# DUF6894 nanobody: a design log

## The target and its site

The target is a DUF6894 domain-containing protein from Hyphomicrobiales, an order of bacteria; the chain used here may be a single domain of it. The binder is a nanobody of 119 residues, numbered sequentially along the chain shown. All structures and outcomes on this page were computed by a structure prediction model, and none has been checked at the bench.

Target sequence: MKRYYFDLYNGDGLVSDENGQLFESPEQARAEAIRILHDIARDEMPDRDLVKITLKMRDTGGTQVLEASLTLNAAWTA

The modelled site combines strands, a helix and the loops between them. Leu8 and Val15 on the strands and Ile36 and Ile40 on the helix offer an apolar surface. Acidic residues surround it: Asp17 and Glu18 on a loop, and Glu32, Asp39, Asp43 and Glu44 on the helix. Arg42 and Arg48 add positive charge, and the strand residue Asn10 has backbone groups open to pairing.

Starting nanobody: QVQLQESGGGLVQSGGSLRLSCAASRNIFSLYYVGWYRQAPGNQRELVASIMGRSYISYVDSVKGRFTISRDIAENTVYLQMNSLNPEDTAVYYCKGQKLGSDGVDDYWGKGTQVTVSS

Modelled complex:
Amino acid sequence: MKRYYFDLYNGDGLVSDENGQLFESPEQARAEAIRILHDIARDEMPDRDLVKITLKMRDTGGTQVLEASLTLNAAWTA
Amino acid sequence: QVQLQESGGGLVQSGGSLRLSCAASRNIFSLYYVGWYRQAPGNQRELVASIMGRSYISYVDSVKGRFTISRDIAENTVYLQMNSLNPEDTAVYYCKGQKLGSDGVDDYWGKGTQVTVSS
Repeated sequence: MKRYYFDLYNGDGLVSDENGQLFESPEQARAEAIRILHDIARDEMPDRDLVKITLKMRDTGGTQVLEASLTLNAAWTA
Repeated sequence: QVQLQESGGGLVQSGGSLRLSCAASRNIFSLYYVGWYRQAPGNQRELVASIMGRSYISYVDSVKGRFTISRDIAENTVYLQMNSLNPEDTAVYYCKGQKLGSDGVDDYWGKGTQVTVSS
């Protein structure tokens, strides 16, 4: 079991994960990172034409070991 | 600036239970991060429990197994069920919410609710 932390970025804004969670494997932690990002996008996707939200996974030493992003880009063509 | 409103605090005997609620104003439908923090006199405010998104939940070790955070997205309300309370849990409890802004993250804090656990 290893502890991983998930930090959420929107531009310069940051939500830090202070306590983290224990996972059986880095693959399980990665799956959780994707799920978190997907849930936030479903519930919180801003009503603007260009959005990028990024989730960064850190180990206990503070090293970033994964980065996942979702980008929405919408534009009127007429 | 939006305010969060805590409720459910009070005086309870050791071993008892309380349920705290944190509700946002009616113009915010969801907060993607909500954390419960507590501050005893003379101490720094400490994170107790948090929820990110729908199901990413964490607790400080001292409350694991006793406290449960939960979220009602439709009501834009987060709860903290506190069981097996002891006098060391006495503090003002605050909720903090974070929401995606235009470019950044907007923070919201409640005014706090007192929890007092008598021996």

Each trial below was built on the best design so far and compared with it.

## CDR2 and the CDR3 loop

Trial 1 combined three mutations: isoleucine in place of Met52, alanine in place of Gly53 and aspartate in place of Gly104. Met52 packed against target Ile36, Gly53 made only slight contact with Ile40, and Gly104 paired with Asn10 through its backbone. With the three in place, the target was predicted to be engaged better than by the starting design, and all three were carried forward. Ile52 had no steady target contact, Ala53 packed against Asp39, and Asp104 kept the backbone pairing with Asn10. Binder Asp103 also gained backbone pairing with Asp12, which may have helped, but the trial cannot divide the credit.

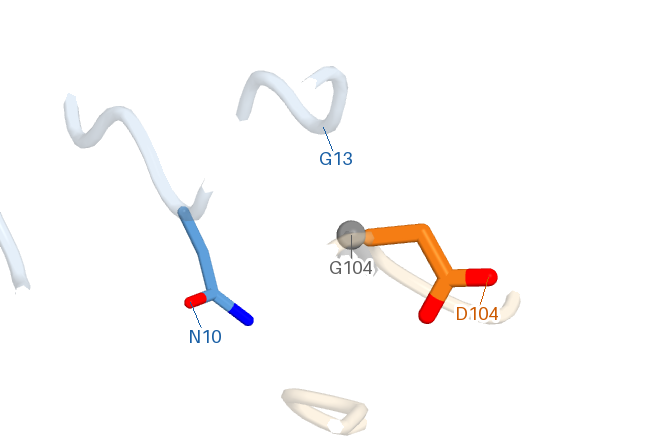
Aspartate in place of Gly104, with the old side chain in gray, the new one in orange and target residues Asn10 and Gly13 in blue. Only one of the repeated predictions is pictured each time, with dashes for its possible hydrogen bonds; a bond that most other predictions lack is treated as absent in the text.

## CDR1 over the apolar patch

Trial 2 put leucine in place of Tyr32, a CDR1 residue that packed against target Leu8, Val15, Ile36 and Ile40. In our computational screen, this mutation was predicted to strengthen binding, and it was kept. Leu32 still covered Leu8, Val15 and Ile40, though not Ile36. A purely apolar side chain probably suits these neighbours better than one carrying a hydroxyl.

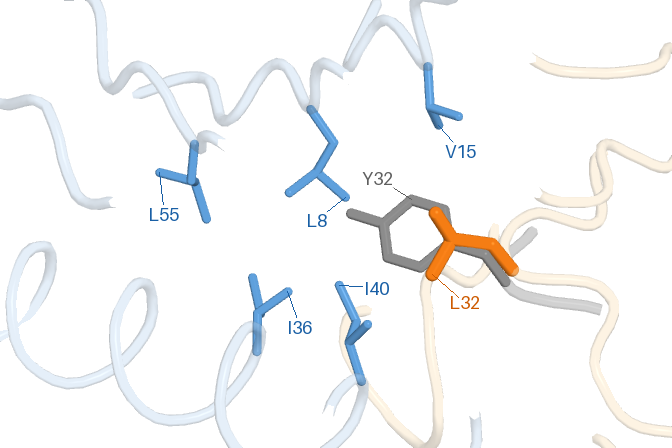
Leucine in place of Tyr32, shown with target residues Leu8, Val15, Ile36, Ile40 and Leu55.

Trial 3 combined leucine in place of Ser30, asparagine in place of Ala53 and glutamine in place of Tyr59. Ser30 lay near target Glu44, Ala53 made light contact with Ile36, Asp39 and Ile40, and Tyr59 made light contact with Asn19. The trio on the target: a probable impairment, and a large one, so the best design so far stood. Asn53 gained hydrogen bonds to Asp43 and to the backbone of Asp39, and Gln59 made a backbone hydrogen bond to Asn19. Leu30 sat near Asp43 and Glu44, where an apolar side chain has little to offer, while binder Arg54 lost its packing on Asp39 and Arg42. Which mutation did the harm is unresolved.

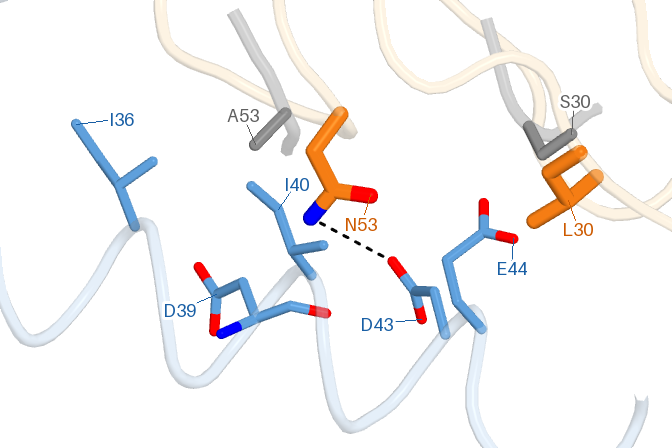
Asparagine in place of Ala53 and leucine in place of Ser30, near target residues Ile36, Asp39, Ile40, Asp43 and Glu44.

Trial 4 put lysine in place of Leu32, which packed against target Leu8, Val15 and Ile40. When this mutation was introduced, what the model showed was much looser predicted binding, and it was dropped. Lys32 formed a salt bridge with Glu44 but gave up all three apolar contacts. The likely reason is that one charge pair did not repay the loss of apolar packing.

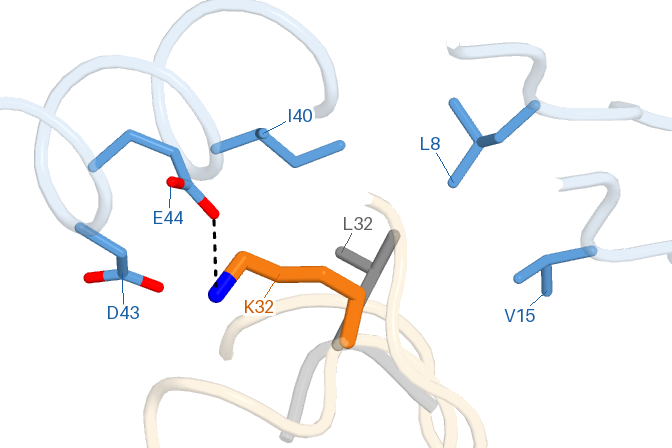
Lysine in place of Leu32, shown with target residues Leu8, Val15, Ile40, Asp43 and Glu44.

## The polar edges of CDR2 and CDR3

Trial 5 combined histidine in place of Ser58 with serine in place of Asp103. Ser58 made light contact with target Asp17, Asn19, Gly20 and Gln21, while Asp103 paired with Asp12 through its backbone. Per the model, the pair probably impaired recognition of the target, and neither was kept. His58 packed on Asn19 and hydrogen-bonded to it, but Ser103 had no steady target contact. The lost pairing with Asp12 may have contributed, though the two mutations were not separated.

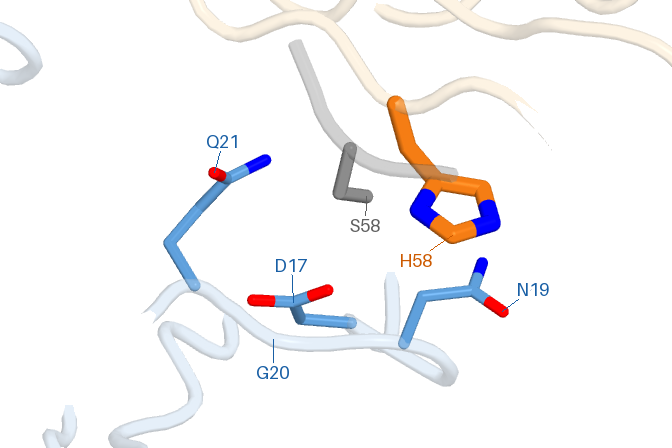
Histidine in place of Ser58, shown with target residues Asp17, Asn19, Gly20 and Gln21.

Trial 6 combined lysine in place of Ser102 with glutamate in place of Asp107. Ser102 made light contact with target Asn10 and Arg48; Asp107 had no steady contact. With both in place, the target was predicted to be engaged better than by the best design so far, and both were carried forward. Lys102 stayed lightly placed near the same two residues and Glu107 still touched nothing steadily, so the contacts do not explain the gain.

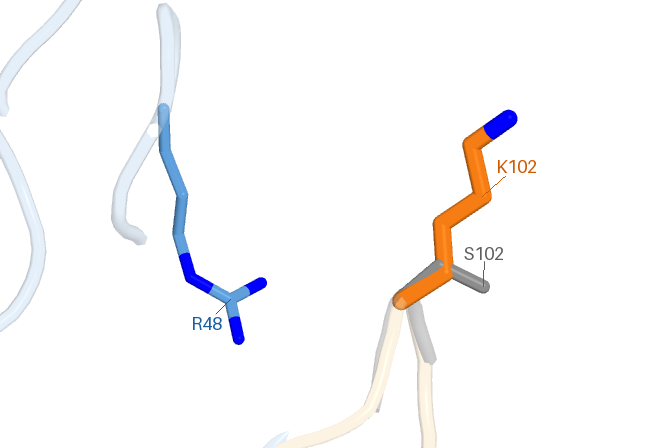
Lysine in place of Ser102, shown with target residue Arg48.

## The centre of CDR2 and its CDR1 neighbours

Trial 7 combined histidine in place of Tyr56, leucine in place of Gln98 and aspartate in place of Gly101. Tyr56 packed against target Phe6, Asp17, Gln21, Glu32 and Ile36 and hydrogen-bonded to Asp17. Gln98 packed on Val15, and Gly101 made backbone hydrogen bonds to Asn10 and Arg48. In our computational screen, the trio was predicted to weaken binding severely, and it was not kept. His56 hydrogen-bonded to Gln21 and Glu32 but lost Asp17, Leu98 still packed on Val15, and Asp101 lost its bond to Arg48. The smaller ring at 56 may have filled the site less well, but the trial does not isolate it.

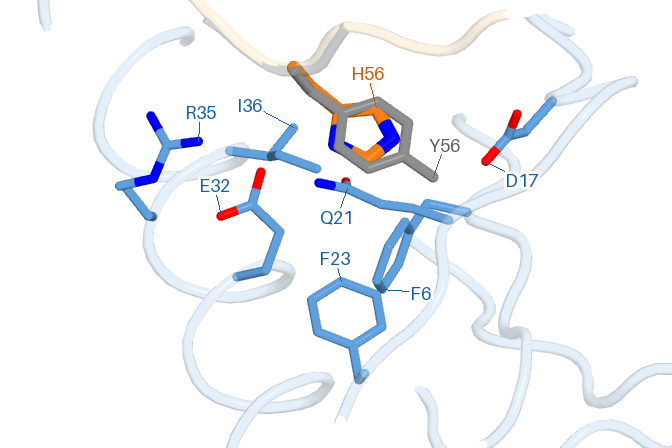
Histidine in place of Tyr56, shown with target residues Phe6, Asp17, Gln21, Phe23, Glu32, Arg35 and Ile36.

Trial 8 combined histidine in place of Ala53, isoleucine in place of Tyr56 and asparagine in place of Asp103. Ala53 lightly touched target Ile36, Asp39 and Ile40, Tyr56 made the contacts described above, and Asp103 paired with Asp12 through its backbone. The three on the target: a probable impairment, again large, and the best design so far was unchanged. His53 gained packing on Asp39, Ile40 and Asp43 and a hydrogen bond to Asp43. Asn103 kept its backbone pairing and added a hydrogen bond to Arg48. Ile56, however, kept only Phe6 and Ile36, and an apolar side chain cannot replace tyrosine's hydrogen bond to Asp17. That loss is a plausible contributor, not a proven one.

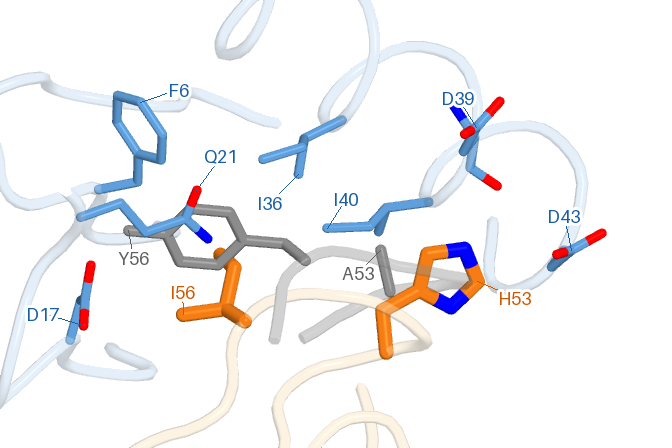
Isoleucine in place of Tyr56 and histidine in place of Ala53, shown with target residues Phe6, Asp17, Gln21, Ile36, Asp39, Ile40 and Asp43.

Trial 9 put phenylalanine in place of Tyr33, which packed on target Val15. When this mutation was introduced, what the model showed was tighter predicted binding, and it was carried forward. Phe33 kept the packing on Val15, and binder Leu47 gained a backbone hydrogen bond to Asn19. Losing a hydroxyl with no listed partner probably suited this apolar contact.

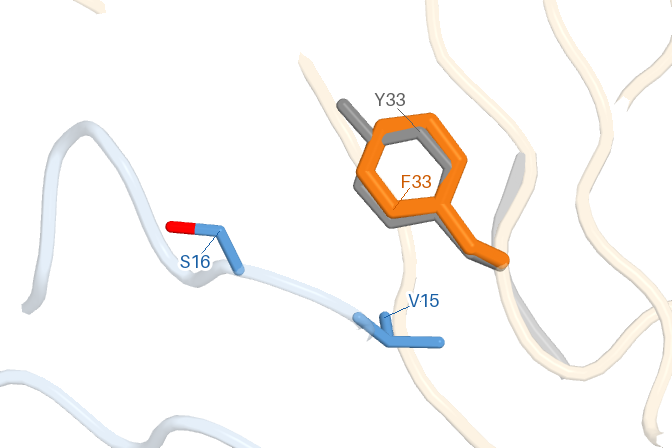
Phenylalanine in place of Tyr33, shown with target residues Val15 and Ser16.

Trial 10 put asparagine in place of Tyr56, which still packed on Phe6, Asp17, Gln21, Glu32 and Ile36 of the target and hydrogen-bonded to Asp17. Per the model, this mutation probably impaired recognition of the target, by a wide margin, and it was dropped. Asn56 hydrogen-bonded to Gln21 and Glu32 but packed only on Ile36. Its small polar side chain probably could not replace the broad aromatic packing.

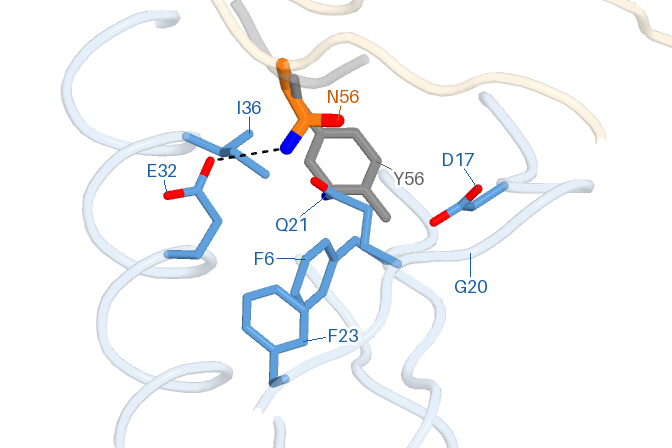
Asparagine in place of Tyr56, shown with target residues Phe6, Asp17, Gly20, Gln21, Phe23, Glu32 and Ile36.

Trial 11 combined leucine in place of Tyr56 with arginine in place of Tyr59. Tyr56 made the same contacts as before, and Tyr59 lightly touched target Asn19. With both in place, the target was predicted to be engaged far worse than by the best design so far, which therefore stood. Leu56 packed on Phe6, Gln21 and Glu32 but lost Asp17 and Ile36, while Arg59 made a backbone hydrogen bond to Asn19. Leucine's inability to hydrogen-bond with Asp17 may have mattered, although Arg59 could also have played a part.

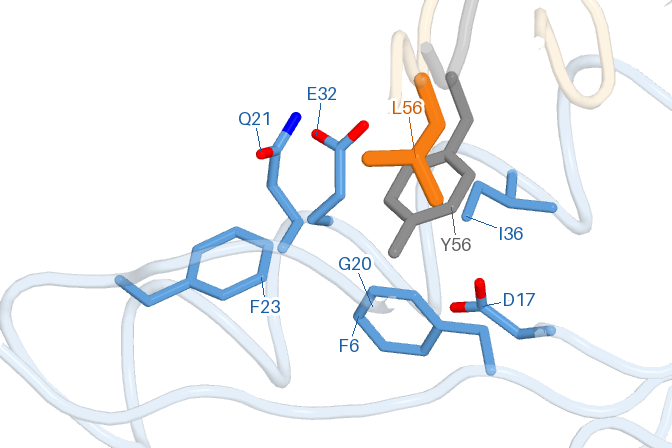
Leucine in place of Tyr56, shown with target residues Phe6, Asp17, Gly20, Gln21, Phe23, Glu32 and Ile36.

Trial 12 combined phenylalanine in place of Leu32 with glutamine in place of Ser58. Leu32 packed on target Leu8, Val15 and Ile40; Ser58 lightly touched Asp17, Asn19, Gly20 and Gln21. In our computational screen, the pair was predicted to weaken binding greatly, and neither was kept. Phe32 held the same three contacts, and Gln58 hydrogen-bonded to Asp17 and to the backbone of Gly20. Binder Phe33, however, lost Val15, and Tyr37 lost its hydrogen bond to Glu18. The bulkier side chains may have disturbed their neighbours, but the source of the harm is unclear.

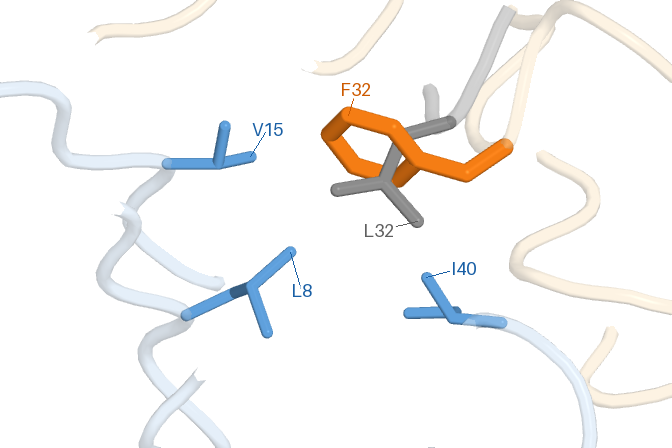
Phenylalanine in place of Leu32, shown with target residues Leu8, Val15 and Ile40.

## The CDR3 rim

Trial 13 put asparagine in place of Asp103, which paired with target Asp12 through its backbone. The mutation on the target: a probable wash, so the best design so far was retained. Asn103 kept the same backbone pairing, which probably explains why the side chain's charge mattered little.

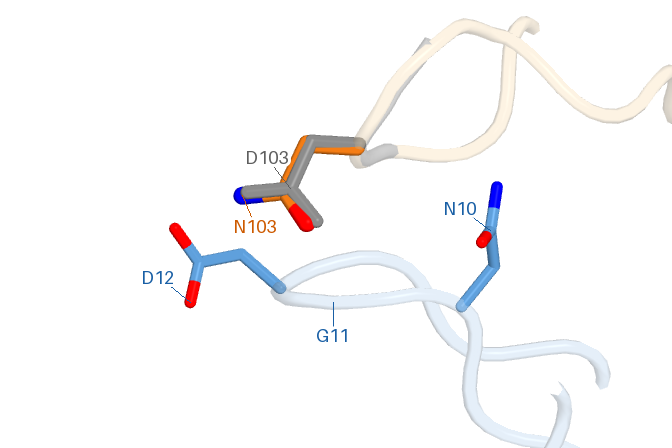
Asparagine in place of Asp103, shown with target residues Asn10, Gly11 and Asp12.

Trial 14 put isoleucine in place of Val105, which packed on target Gly13 and Val15. When this mutation was introduced, what the model showed was steady predicted binding, and the valine was retained. Ile105 kept both contacts and added Leu14. The two side chains are similarly apolar, which probably makes them interchangeable here.

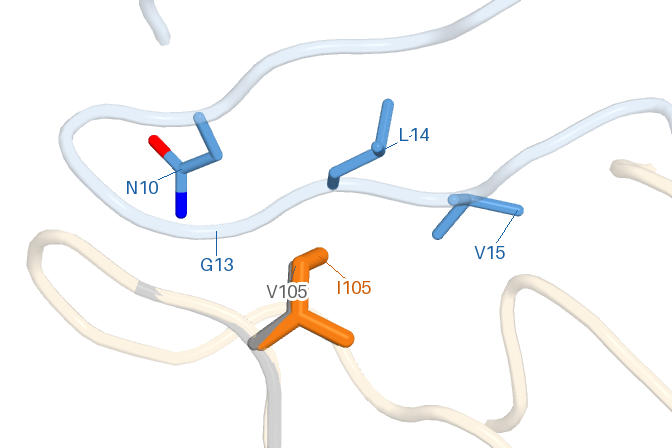
Isoleucine in place of Val105, shown with target residues Asn10, Gly13, Leu14 and Val15.

## CDR2 and CDR3 across the site

Trial 15 put tyrosine in place of Ile52, which packed on target Asp17. Per the model, this mutation probably impaired recognition of the target, and it was dropped. Tyr52 packed on Phe6 and Val15 and hydrogen-bonded to the backbone of Phe6 and Leu8. Elsewhere, binder Gln98 lost its hydrogen bond to the backbone of Leu14, and Leu100 lost its packing on Ile53. The larger side chain may have cost more around it than it gained.

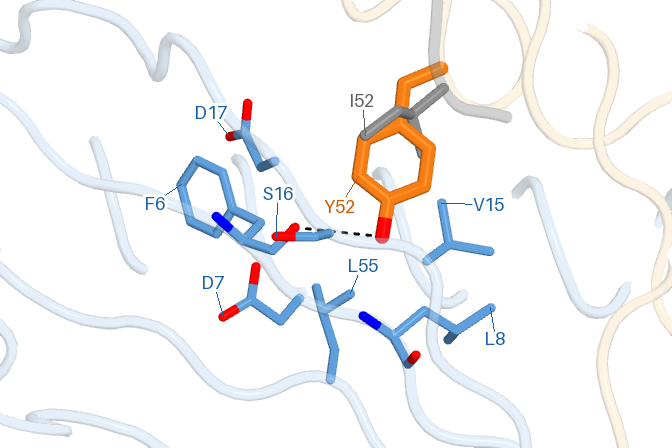
Tyrosine in place of Ile52, shown with target residues Phe6, Asp7, Leu8, Val15, Ser16, Asp17 and Leu55.

Trial 16 put arginine in place of Ser58, which lightly touched target Asp17, Asn19, Gly20 and Gln21. With this mutation in place, the target was predicted to be engaged worse than by the best design so far, and serine stayed. Arg58 formed salt bridges with Asp17 and Glu32, as its charge would suggest, and hydrogen-bonded to Gln21. Binder Leu32, though, lost Leu8 and Val15, and Ile52 lost Asp17. The new charge pairs probably did not make up for the lost packing.

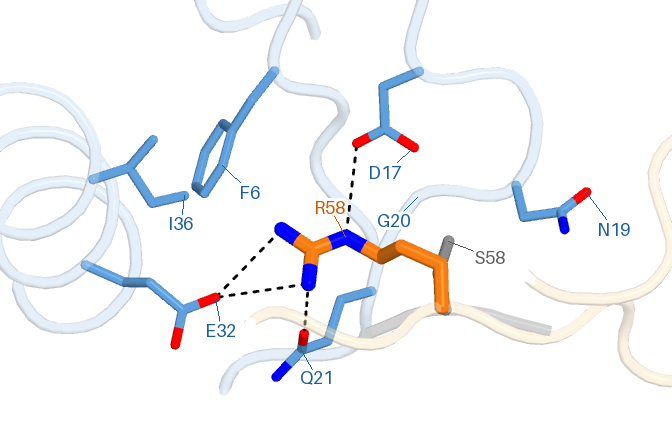
Arginine in place of Ser58, shown with target residues Phe6, Asp17, Asn19, Gly20, Gln21, Glu32 and Ile36.

Trial 17 combined proline in place of Ser55 with leucine in place of Gly101. Ser55 lightly touched target Asp39, and Gly101 made backbone hydrogen bonds to Asn10 and Arg48. In our computational screen, the pair was predicted to weaken binding drastically, and neither was kept. The model no longer settled on a trustworthy docked arrangement, so there are no new contacts to interpret and no way to apportion the blame.

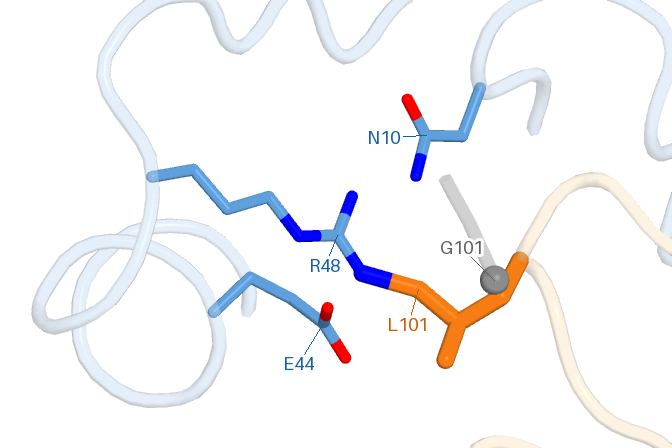
Leucine in place of Gly101, shown with target residues Asn10, Glu44 and Arg48.

Trial 18 put tyrosine in place of Leu100, which packed on target Asn10, Glu44 and Ile53 and made a backbone hydrogen bond to Arg48. The mutation on the target: a probable impairment, and a large one, so leucine stayed. Tyr100 kept the packing and added Ile40, but the backbone hydrogen bonds to Arg48 from both position 100 and Gly101 were gone. The bulkier aromatic side chain was probably poorly accommodated here.

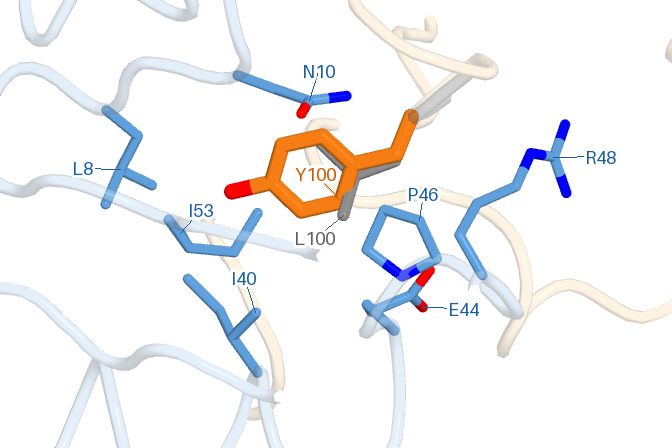
Tyrosine in place of Leu100, shown with target residues Leu8, Asn10, Ile40, Glu44, Pro46, Arg48 and Ile53.

## The final design

The best design overall was the one reached in trial 9. It carries Leu32, Phe33, Ile52, Ala53, Lys102, Asp104 and Glu107, and it was predicted to bind far better than the starting nanobody, with a confidently modelled interface.

Final nanobody: QVQLQESGGGLVQSGGSLRLSCAASRNIFSLLFVGWYRQAPGNQRELVASIIARSYISYVDSVKGRFTISRDIAENTVYLQMNSLNPEDTAVYYCKGQKLGKDDVDEYWGKGTQVTVSS

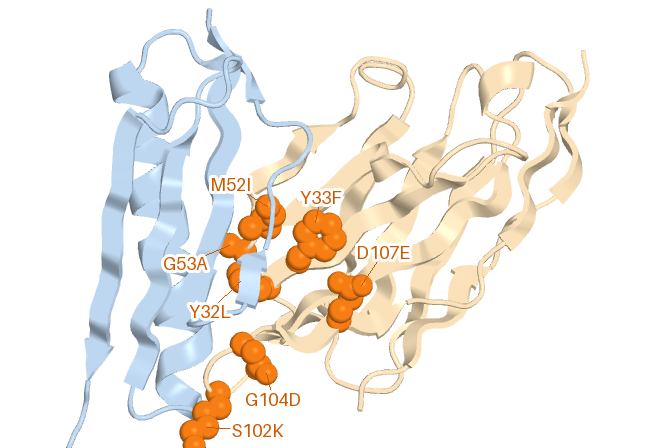
The whole final complex, with the target in pale blue, the binder in pale orange and the side chains that differ from the start as orange spheres.

## What this target wants from a binder

The predictions favor an apolar CDR1 over target Leu8, Val15 and Ile40. Leucine at 32 was preferred to tyrosine, and lysine was strongly disfavored despite its salt bridge. Phenylalanine at 32 failed only alongside a change at 58, so it remains unsettled. At 33, phenylalanine was preferred to tyrosine against Val15.

Tyrosine at 56 looks like the centre of CDR2, combining broad packing with a hydrogen bond to Asp17. Asparagine alone was far worse, and histidine, isoleucine and leucine all failed in company with other mutations. Nearby, the predictions favor isoleucine over tyrosine at 52 and a small serine over arginine at 58; histidine and glutamine at 58 were tested only in losing combinations. Arg54, which forms a salt bridge with Asp43, was never varied, so its importance is inferred from its contacts alone.

In CDR3, leucine at 100 was strongly preferred to tyrosine. Valine and isoleucine were equivalent at 105, as were aspartate and asparagine at 103, where backbone pairing with Asp12 seems to matter more than charge. Glycine at 101 is the cautious choice, since both replacements failed, though never alone. The gains that came with Ile52, Ala53 and Asp104, and with Lys102 and Glu107, belong to those groups and not to any single residue.

The broader lesson is to avoid trading apolar packing for a new charge pair, and to avoid adding bulk where a small or compact side chain already fits. New polar contacts alone did not reliably bring better predicted binding.